The target is a molybdopterin oxidoreductase from Frankia, and the sequence used here may be just one domain of it. Its binding site combines a surface of beta strands with the neighbouring loops.

Target sequence: MFTTARFLQGIVAFEGRGLATPFSLGPTFTYVVPDGTTAQPLYFRGGNSTDELICAILQRDSRPMRYFPIGARASVHIPLRVIEDLPPATRVDLYLAAPEGLTGTLVLDVGIVEL

The starting design, an 84-residue minibinder: QSASEAEEFALNVAENIIDQLEEGDIDEEEAKQLIEWFIKLIKELRAKGFINDEAYEELISMIRQYLYENSEELFEFFEEFIFQ

Computed backbone of the complex, before any changes:
Amino acid sequence: MFTTARFLQGIVAFEGRGLATPFSLGPTFTYVVPDGTTAQPLYFRGGNSTDELICAILQRDSRPMRYFPIGARASVHIPLRVIEDLPPATRVDLYLAAPEGLTGTLVLDVGIVEL
Amino acid sequence: QSASEAEEFALNVAENIIDQLEEGDIDEEEAKQLIEWFIKLIKELRAKGFINDEAYEELISMIRQYLYENSEELFEFFEEFIFQ
Repeated sequence: MFTTARFLQGIVAFEGRGLATPFSLGPTFTYVVPDGTTAQPLYFRGGNSTDELICAILQRDSRPMRYFPIGARASVHIPLRVIEDLPPATRVDLYLAAPEGLTGTLVLDVGIVEL
Repeated sequence: QSASEAEEFALNVAENIIDQLEEGDIDEEEAKQLIEWFIKLIKELRAKGFINDEAYEELISMIRQYLYENSEELFEFFEEFIFQ
């Protein structure tokens, strides 16, 4: 049996739309579990260039699954010790909630294994 | 977004936070940041008129009660932060 690593990773310039108005980080941070595979998110890493608290949101099939706050000028690494199996065709998206008008840079690295 | 949609959104966020704290996926510093983020969210919703004072107090009480019962340190952090 072979496992395959997948990464939702990149550096994103952003402008916040308000804490209650999360927005998609775009297709770079979208993943659909392939047919014949099960996916497991393994970790979340994030970095925040701004002086304000922001929150990355991992969505499963258009519903929030996990919230990852990233403090002012901080970086986080969160191992996902409760491994959630994602069946084929599951869509995973990353969204950002940030204060309205806040501009900055977000660094993301979400590791996924396909089984 | 309507007022009932904003309250429902905030309730779902609060439930997710409690689930994350119960599952032990995050450490204490991450938990404090999650609590801080939630408080900022509901303060913003109230300030913009999307939830009223009664809904705001209900959301605060929900998190406060959970922390009081489950974590003295996070409860003390919450109490200090809410008054800032």

The binder's first helix lies against target A20, R66 and Y67, while its second runs past target I78, P69, L53, C55 and L19. All structures here are predictions, and every verdict on binding comes from evaluating those models, with nothing measured. Each variant is built on the current lead, initially the starting design, and compared with it. Edits always refer to binder residues.

The first variant, V13Y/L34N/E36V, leaves computed binding about level. The binder adopts a different pose, in which its Y13 reaches target Y67 and P69, N34 trades packing on target P69 for a hydrogen bond to R66, and V36 lets go of target L53. The new contacts bring no net benefit, so the starting design stays.

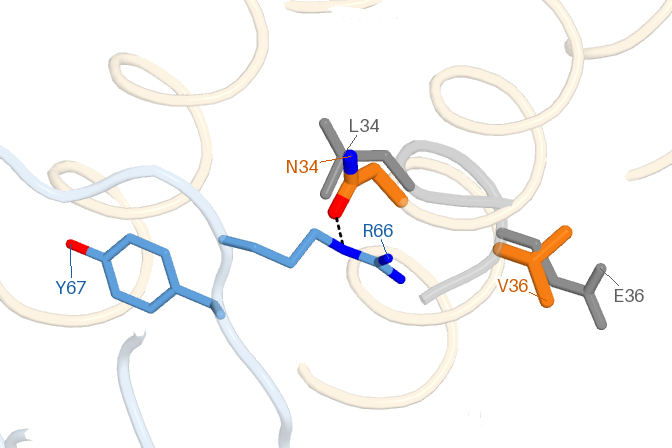
L34N and E36V near target R66 and Y67, with the old binder laid onto the new pose, old side chains in gray, new ones in orange and target residues in blue. Each close-up shows one of several predicted models, with close polar atoms joined by dashes; some don't hold up in repeat predictions, and the text doesn't count them.

With D25Q/I26V/Q33N/E44T, computed binding goes down sharply, and the model cannot place the binder reliably. Glutamine removes the charge that paired binder D25 with target R66, while shorter side chains at 33 and 44 may fall short of target P69 and L19. Any of these could contribute.

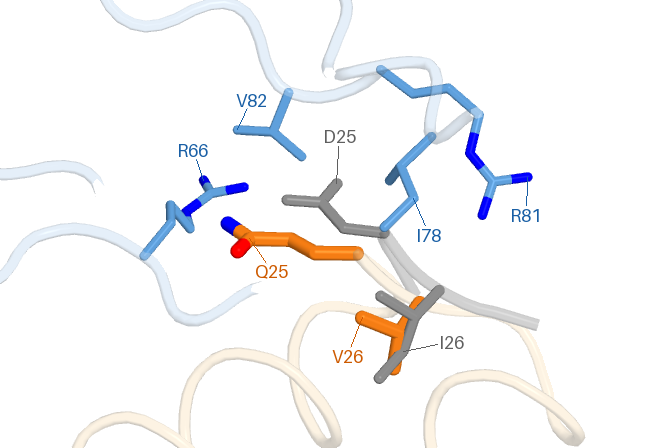
D25Q and I26V laid onto the earlier pose, beside target R66, I78, R81 and V82.

W37E alone sends computed binding far down. The tryptophan, on the second helix, rested against target L53, C55 and Y67, and the variant has no dependable pose. A charged carboxylate is probably a poor substitute on such a hydrophobic patch, where it would shed water without finding a partner.

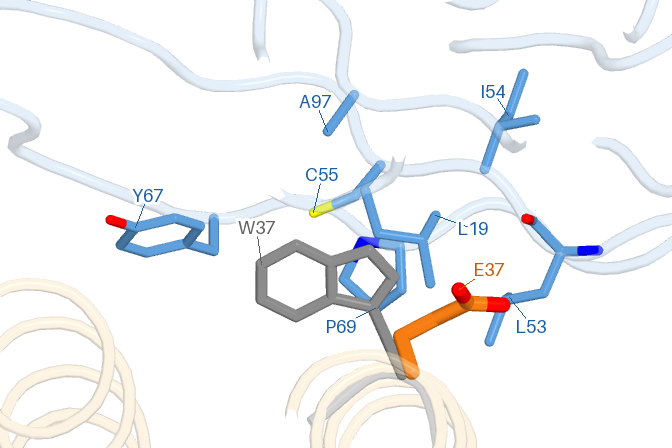
W37E laid onto the earlier pose, among target L19, L53, C55 and Y67.

For F9Y/E36P/E44I, computed binding goes down, and the docking is again uncertain. The original residues touched target A20, L53 and L19, respectively. Proline within a helix removes a backbone hydrogen bond, and isoleucine cannot replace glutamate's bond to the target L19 backbone, so there are at least two suspects.

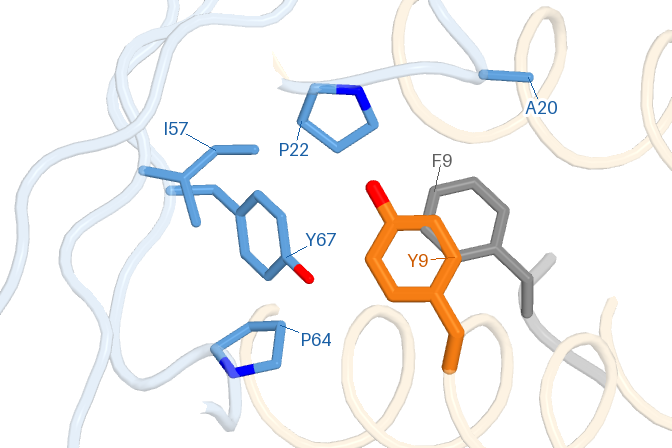
F9Y with target A20, P22 and Y67.

The single edit L34F brings a steep drop in computed binding. The leucine sat against target P69, and with phenylalanine no convincing complex emerges. Both side chains are hydrophobic, which suggests that the ring is too bulky or the wrong shape here.

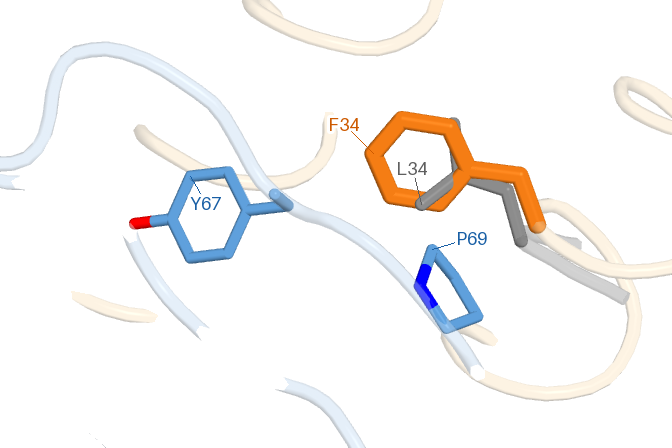
L34F beside target Y67 and P69.

Computed binding goes down with F9E/Q20I/G24M/I26K, which also leaves the pose unresolved. Binder Q20 had packed against target R66 and hydrogen-bonded to the backbone of Y67, a bond that isoleucine's side chain cannot make. F9E meanwhile puts a charge where a ring covered target A20. The two loop positions had little or no contact to lose.

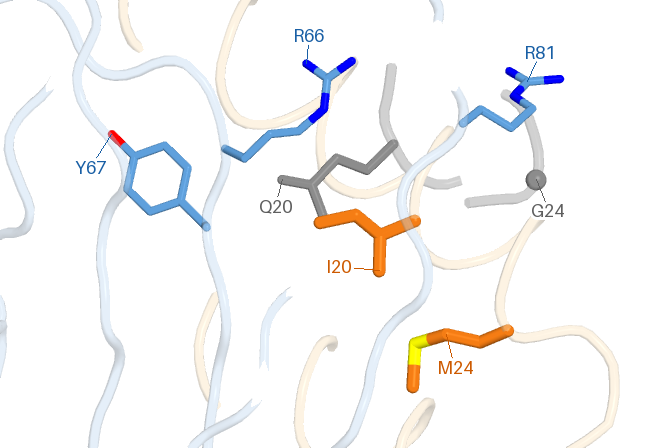
Q20I and G24M near target R66, Y67 and R81.

W37F makes computed binding go up by a wide margin. Phenylalanine keeps the tryptophan's contacts with target L53, C55 and Y67 and adds L19 and A97, while binder E44 gains target G18. The smaller ring seems to settle more fully into the hydrophobic patch, a reminder that fit can matter more than size. This variant becomes the current lead.

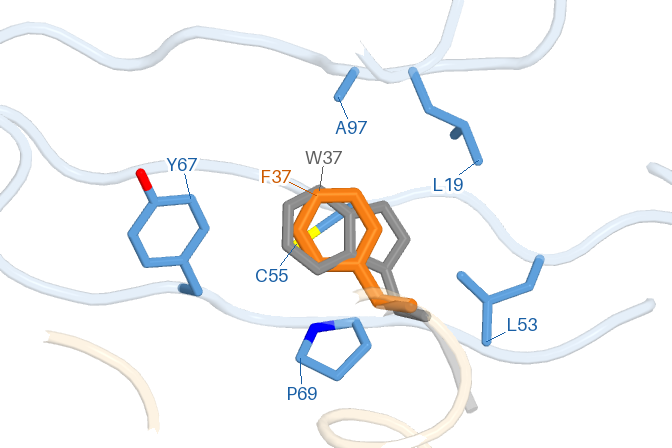
W37F among target L19, L53, C55, Y67 and A97.

Q20D/L34V/L41D/K48H pushes computed binding far down. With no trustworthy pose, only the old contacts offer clues. L41D places a charge against target L19 and A20, and K48H likely gives up the salt bridge to target E100. The shorter residues at 20 and 34 may also lose their reach to target Y67.

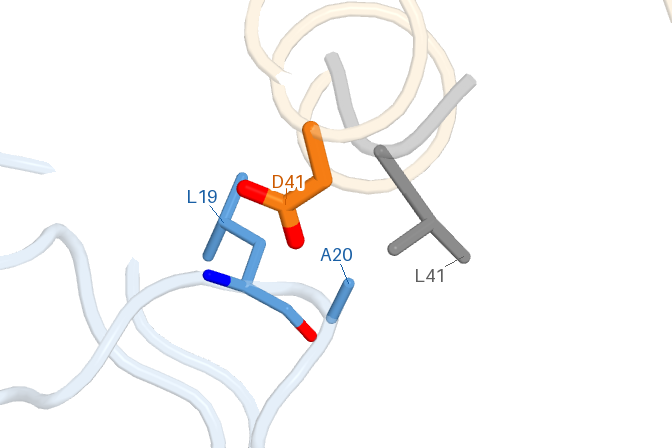
L41D laid onto the earlier pose, next to target L19 and A20.

Under E30A/F37Y/L41M/E44Q, computed binding goes down. The binder slides, so that its Y37 retains target L53 but leaves the rest of the patch for P69, I70, G71, A74 and V76. Binder M41 and Q44 move from target L19 and A20 to L53. The shifted arrangement appears less favorable, though no single edit can be blamed.

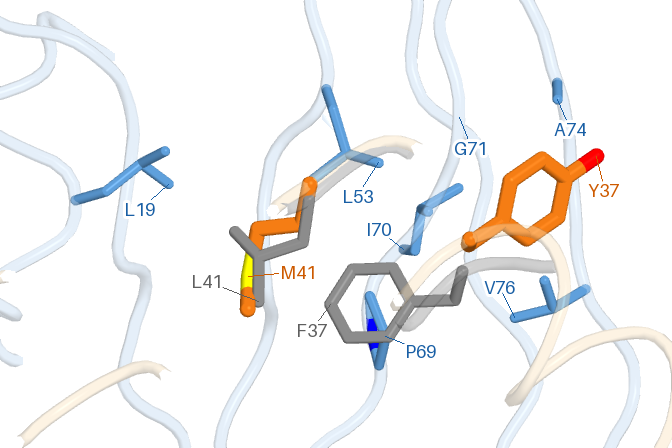
F37Y and L41M with the old binder laid onto the new pose, near target L19, L53, P69 and V76.

F37L takes computed binding down a long way. Leucine holds on to target L53 and C55 but loses L19, Y67 and A97. Being hydrophobic is apparently not enough at this position, and a flat ring seems needed to span the patch.

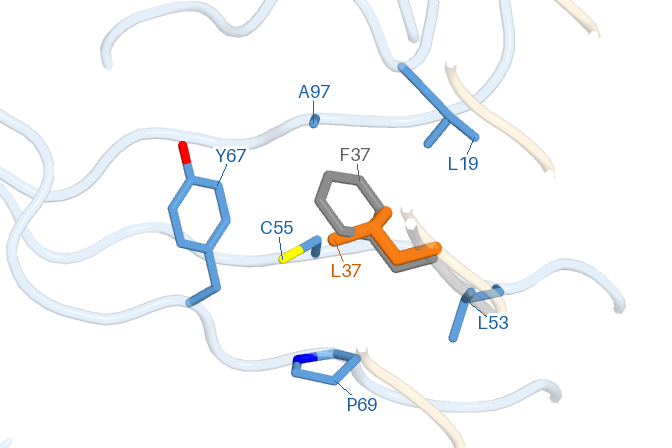
F37L facing target L19, L53, C55, Y67 and A97.

After E23D, computed binding hardly moves. In the current lead this first-helix glutamate only grazes target V82, and aspartate does the same. Keeping the charge while shortening a peripheral side chain seems to cost little, and the edit is not kept.

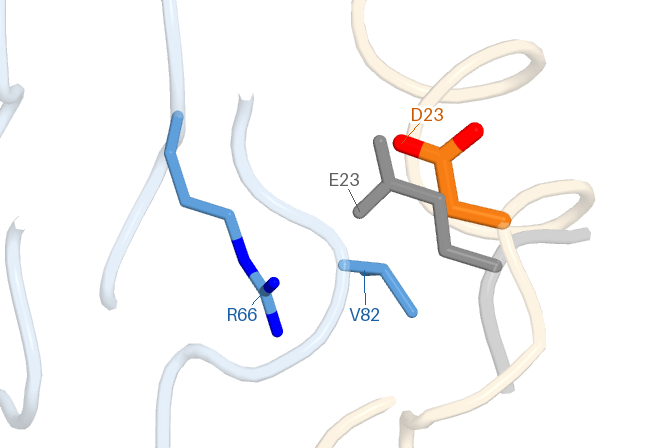
E23D near target R66 and V82.

F9L/Q20G/E36Y lowers computed binding. Binder L9 keeps target A20 and swaps P22 for Y67, while Y36 touches target L53 as the glutamate did. The clearest loss is at binder position 20, where glycine gives up both the packing on target R66 and Y67 and the backbone hydrogen bond. Glycine also tends to weaken helices.

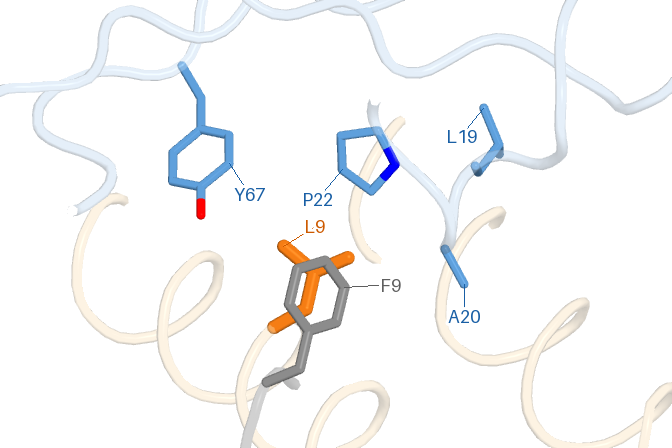
F9L with target L19, A20, P22 and Y67.

Computed binding holds roughly steady with F9T/N16T/E30M/F37Y. Binder T9 loses target A20 and P22, but the other three positions keep their partners. This time Y37 occupies the same patch as phenylalanine, so tyrosine can fit, and its hydroxyl alone is unlikely to explain the earlier slide. The current lead is unchanged.

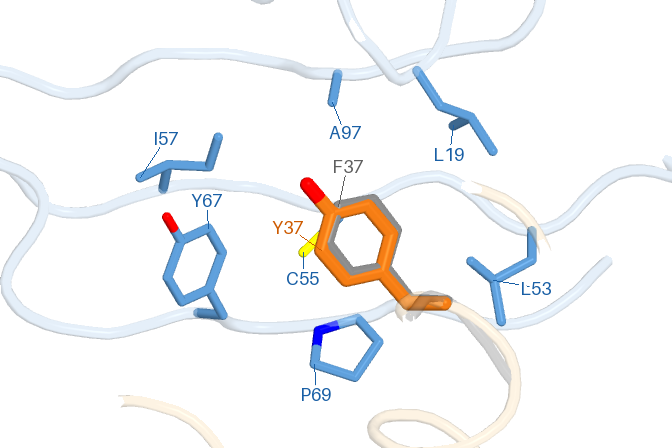
F37Y among target L19, L53, C55, Y67 and A97.

With Q33A/E36Q/L41M, computed binding goes up. On the second helix, A33 keeps target P69 but releases L53, Q36 now just brushes target L53, and M41 covers target L19 and A20 as leucine did. These contacts do not explain the gain, although alanine's preference for helices or methionine's flexibility might help. All three edits pass into the current lead.

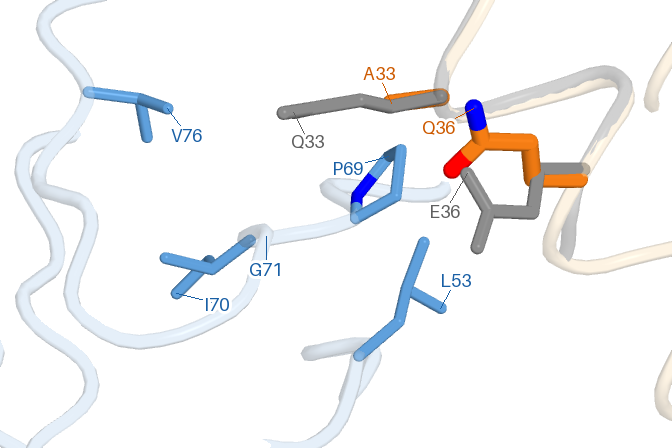
Q33A and E36Q near target L53, P69 and V76.

V13A/N16I/E22A/I26V raises computed binding. Isoleucine at 16 adds target P64 to the existing Y67 contact. Binder A13 still touches that tyrosine, and binder I17 now joins it, although F37 loses target L53. Positions 22 and 26 stay clear of the target. A more hydrophobic first helix plausibly suits the tyrosine and proline rings, but the credit belongs to the group, which is carried forward as the current lead.

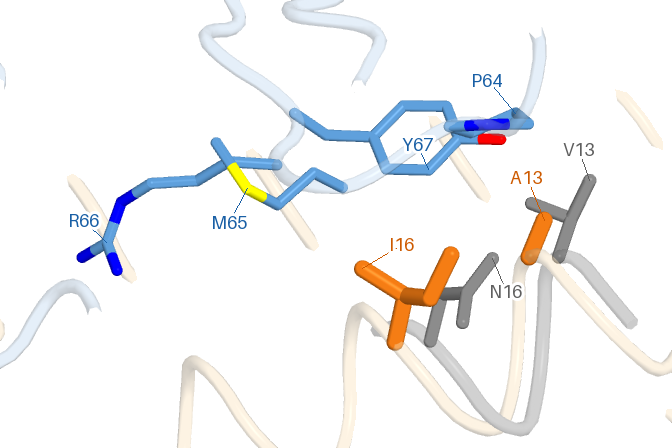
N16I and V13A beside target P64, M65, R66 and Y67.

For I16W/E30D/L45S, computed binding goes down. Tryptophan gains a hydrogen bond to the backbone of target M65, but binder I17 loses target Y67, and binder Q20 loses its R66 packing and its hydrogen bond. The large ring may be displacing its neighbours. The smaller D30 and S45 also keep only a faint hold on target I78 and A20, respectively.

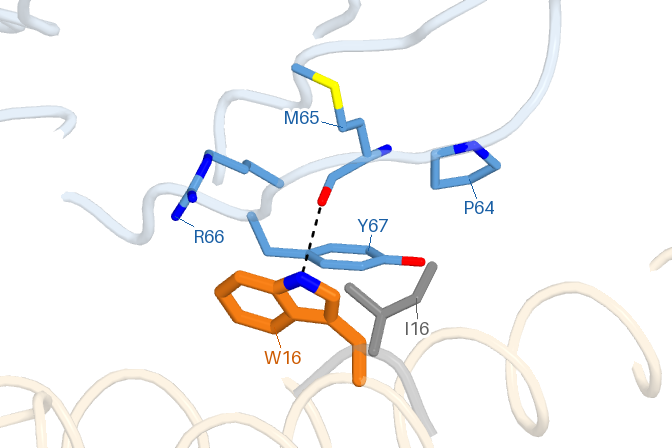
I16W against target P64, M65, R66 and Y67.

I16V/E23P/E44Q/L45I makes little difference to computed binding. Binder V16 loses target P64, and P23 drops the salt bridge that E23 makes with target R66 in the current lead. Binder Q44 keeps one backbone hydrogen bond, to target L19, while I45 only skims target A20. New hydrogen bonds from binder Q1 to target A20 and T21 may offset these losses. The edits are left behind.

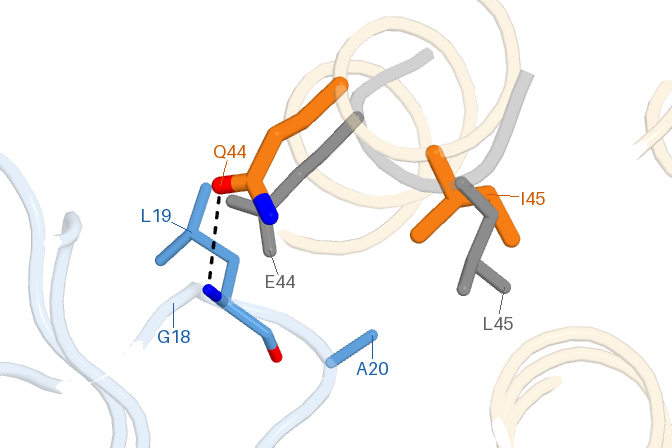
E44Q and L45I along target G18, L19 and A20.

Computed binding goes down heavily with F9E/Q20K/L45P. Lysine at 20 forms a salt bridge with target E84, but it loses the Y67 backbone bond and brings a positive charge close to target R66, whose salt bridge with binder E23 disappears. Repulsion is a likely contributor. Binder E9 also loses target A20, and P45 may strain the second helix.

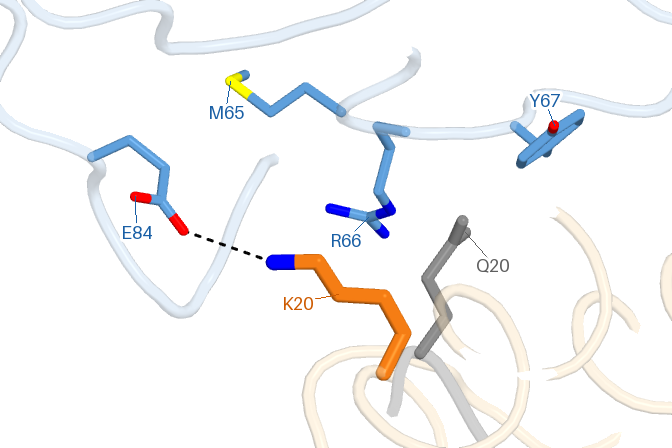
Q20K near target M65, R66, Y67 and E84.

N12E/I16P/E44R makes computed binding go down. Binder E12 loses a marginal contact with target P64, and P16 scarcely reaches target Y67. Nearby contacts from binder A13 and E23 vanish too, as might happen if proline distorts the first helix. Arginine at 44 abandons the packing and backbone hydrogen bonds that glutamate made along target G18 to A20.

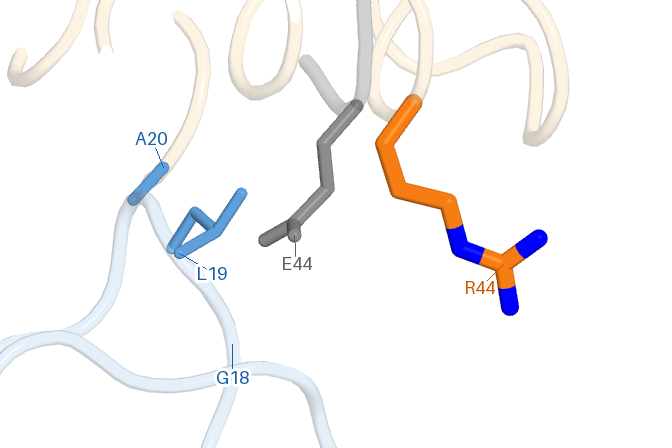
E44R beside target G18, L19 and A20.

The best design overall combines W37F, Q33A/E36Q/L41M and V13A/N16I/E22A/I26V. Its computed binding is far above that of the starting design, and its interface is predicted with confidence.

Its sequence is: QSASEAEEFALNAAEIIIDQLAEGDVDEEEAKALIQFFIKMIKELRAKGFINDEAYEELISMIRQYLYENSEELFEFFEEFIFQ

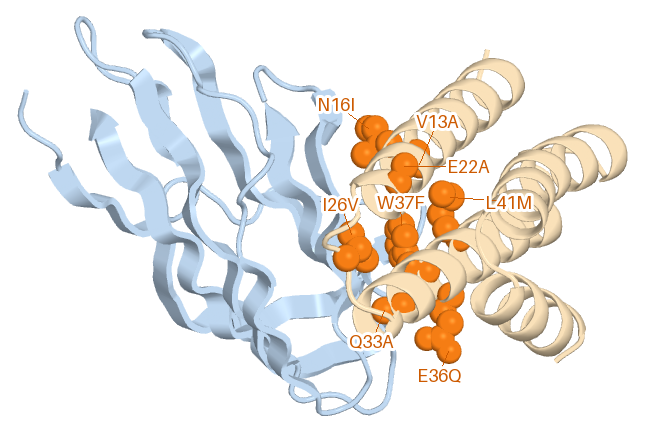
The final complex, with the target in pale blue, the binder in pale orange and side chains that differ from the start as orange spheres.

Against this target, the predictions most clearly favor phenylalanine at binder position 37, on the patch formed by target L19, C55, Y67 and A97. Tyrosine can fit there, tryptophan does less well, and leucine and glutamate fare badly. At binder position 34, against target Y67 and P69, leucine is strongly preferred to phenylalanine.

The other preferences come from grouped edits and are less certain. The models favor small or medium hydrophobic residues around target Y67, as with binder A13, I16 and I17, and a glutamine at 20 to bond with that tyrosine's backbone. Along the target's L19 and A20, they favor nonpolar side chains such as binder F9, M41 and L45, with a hydrogen-bonding residue at 44. Binder E23 and K48 supply salt bridges to target R66 and E100, though the first appears dispensable. The predictions argue against charges on the hydrophobic contacts, a positive residue beside target R66, excess bulk at binder positions 16 and 34, and proline in the middle of either interface helix.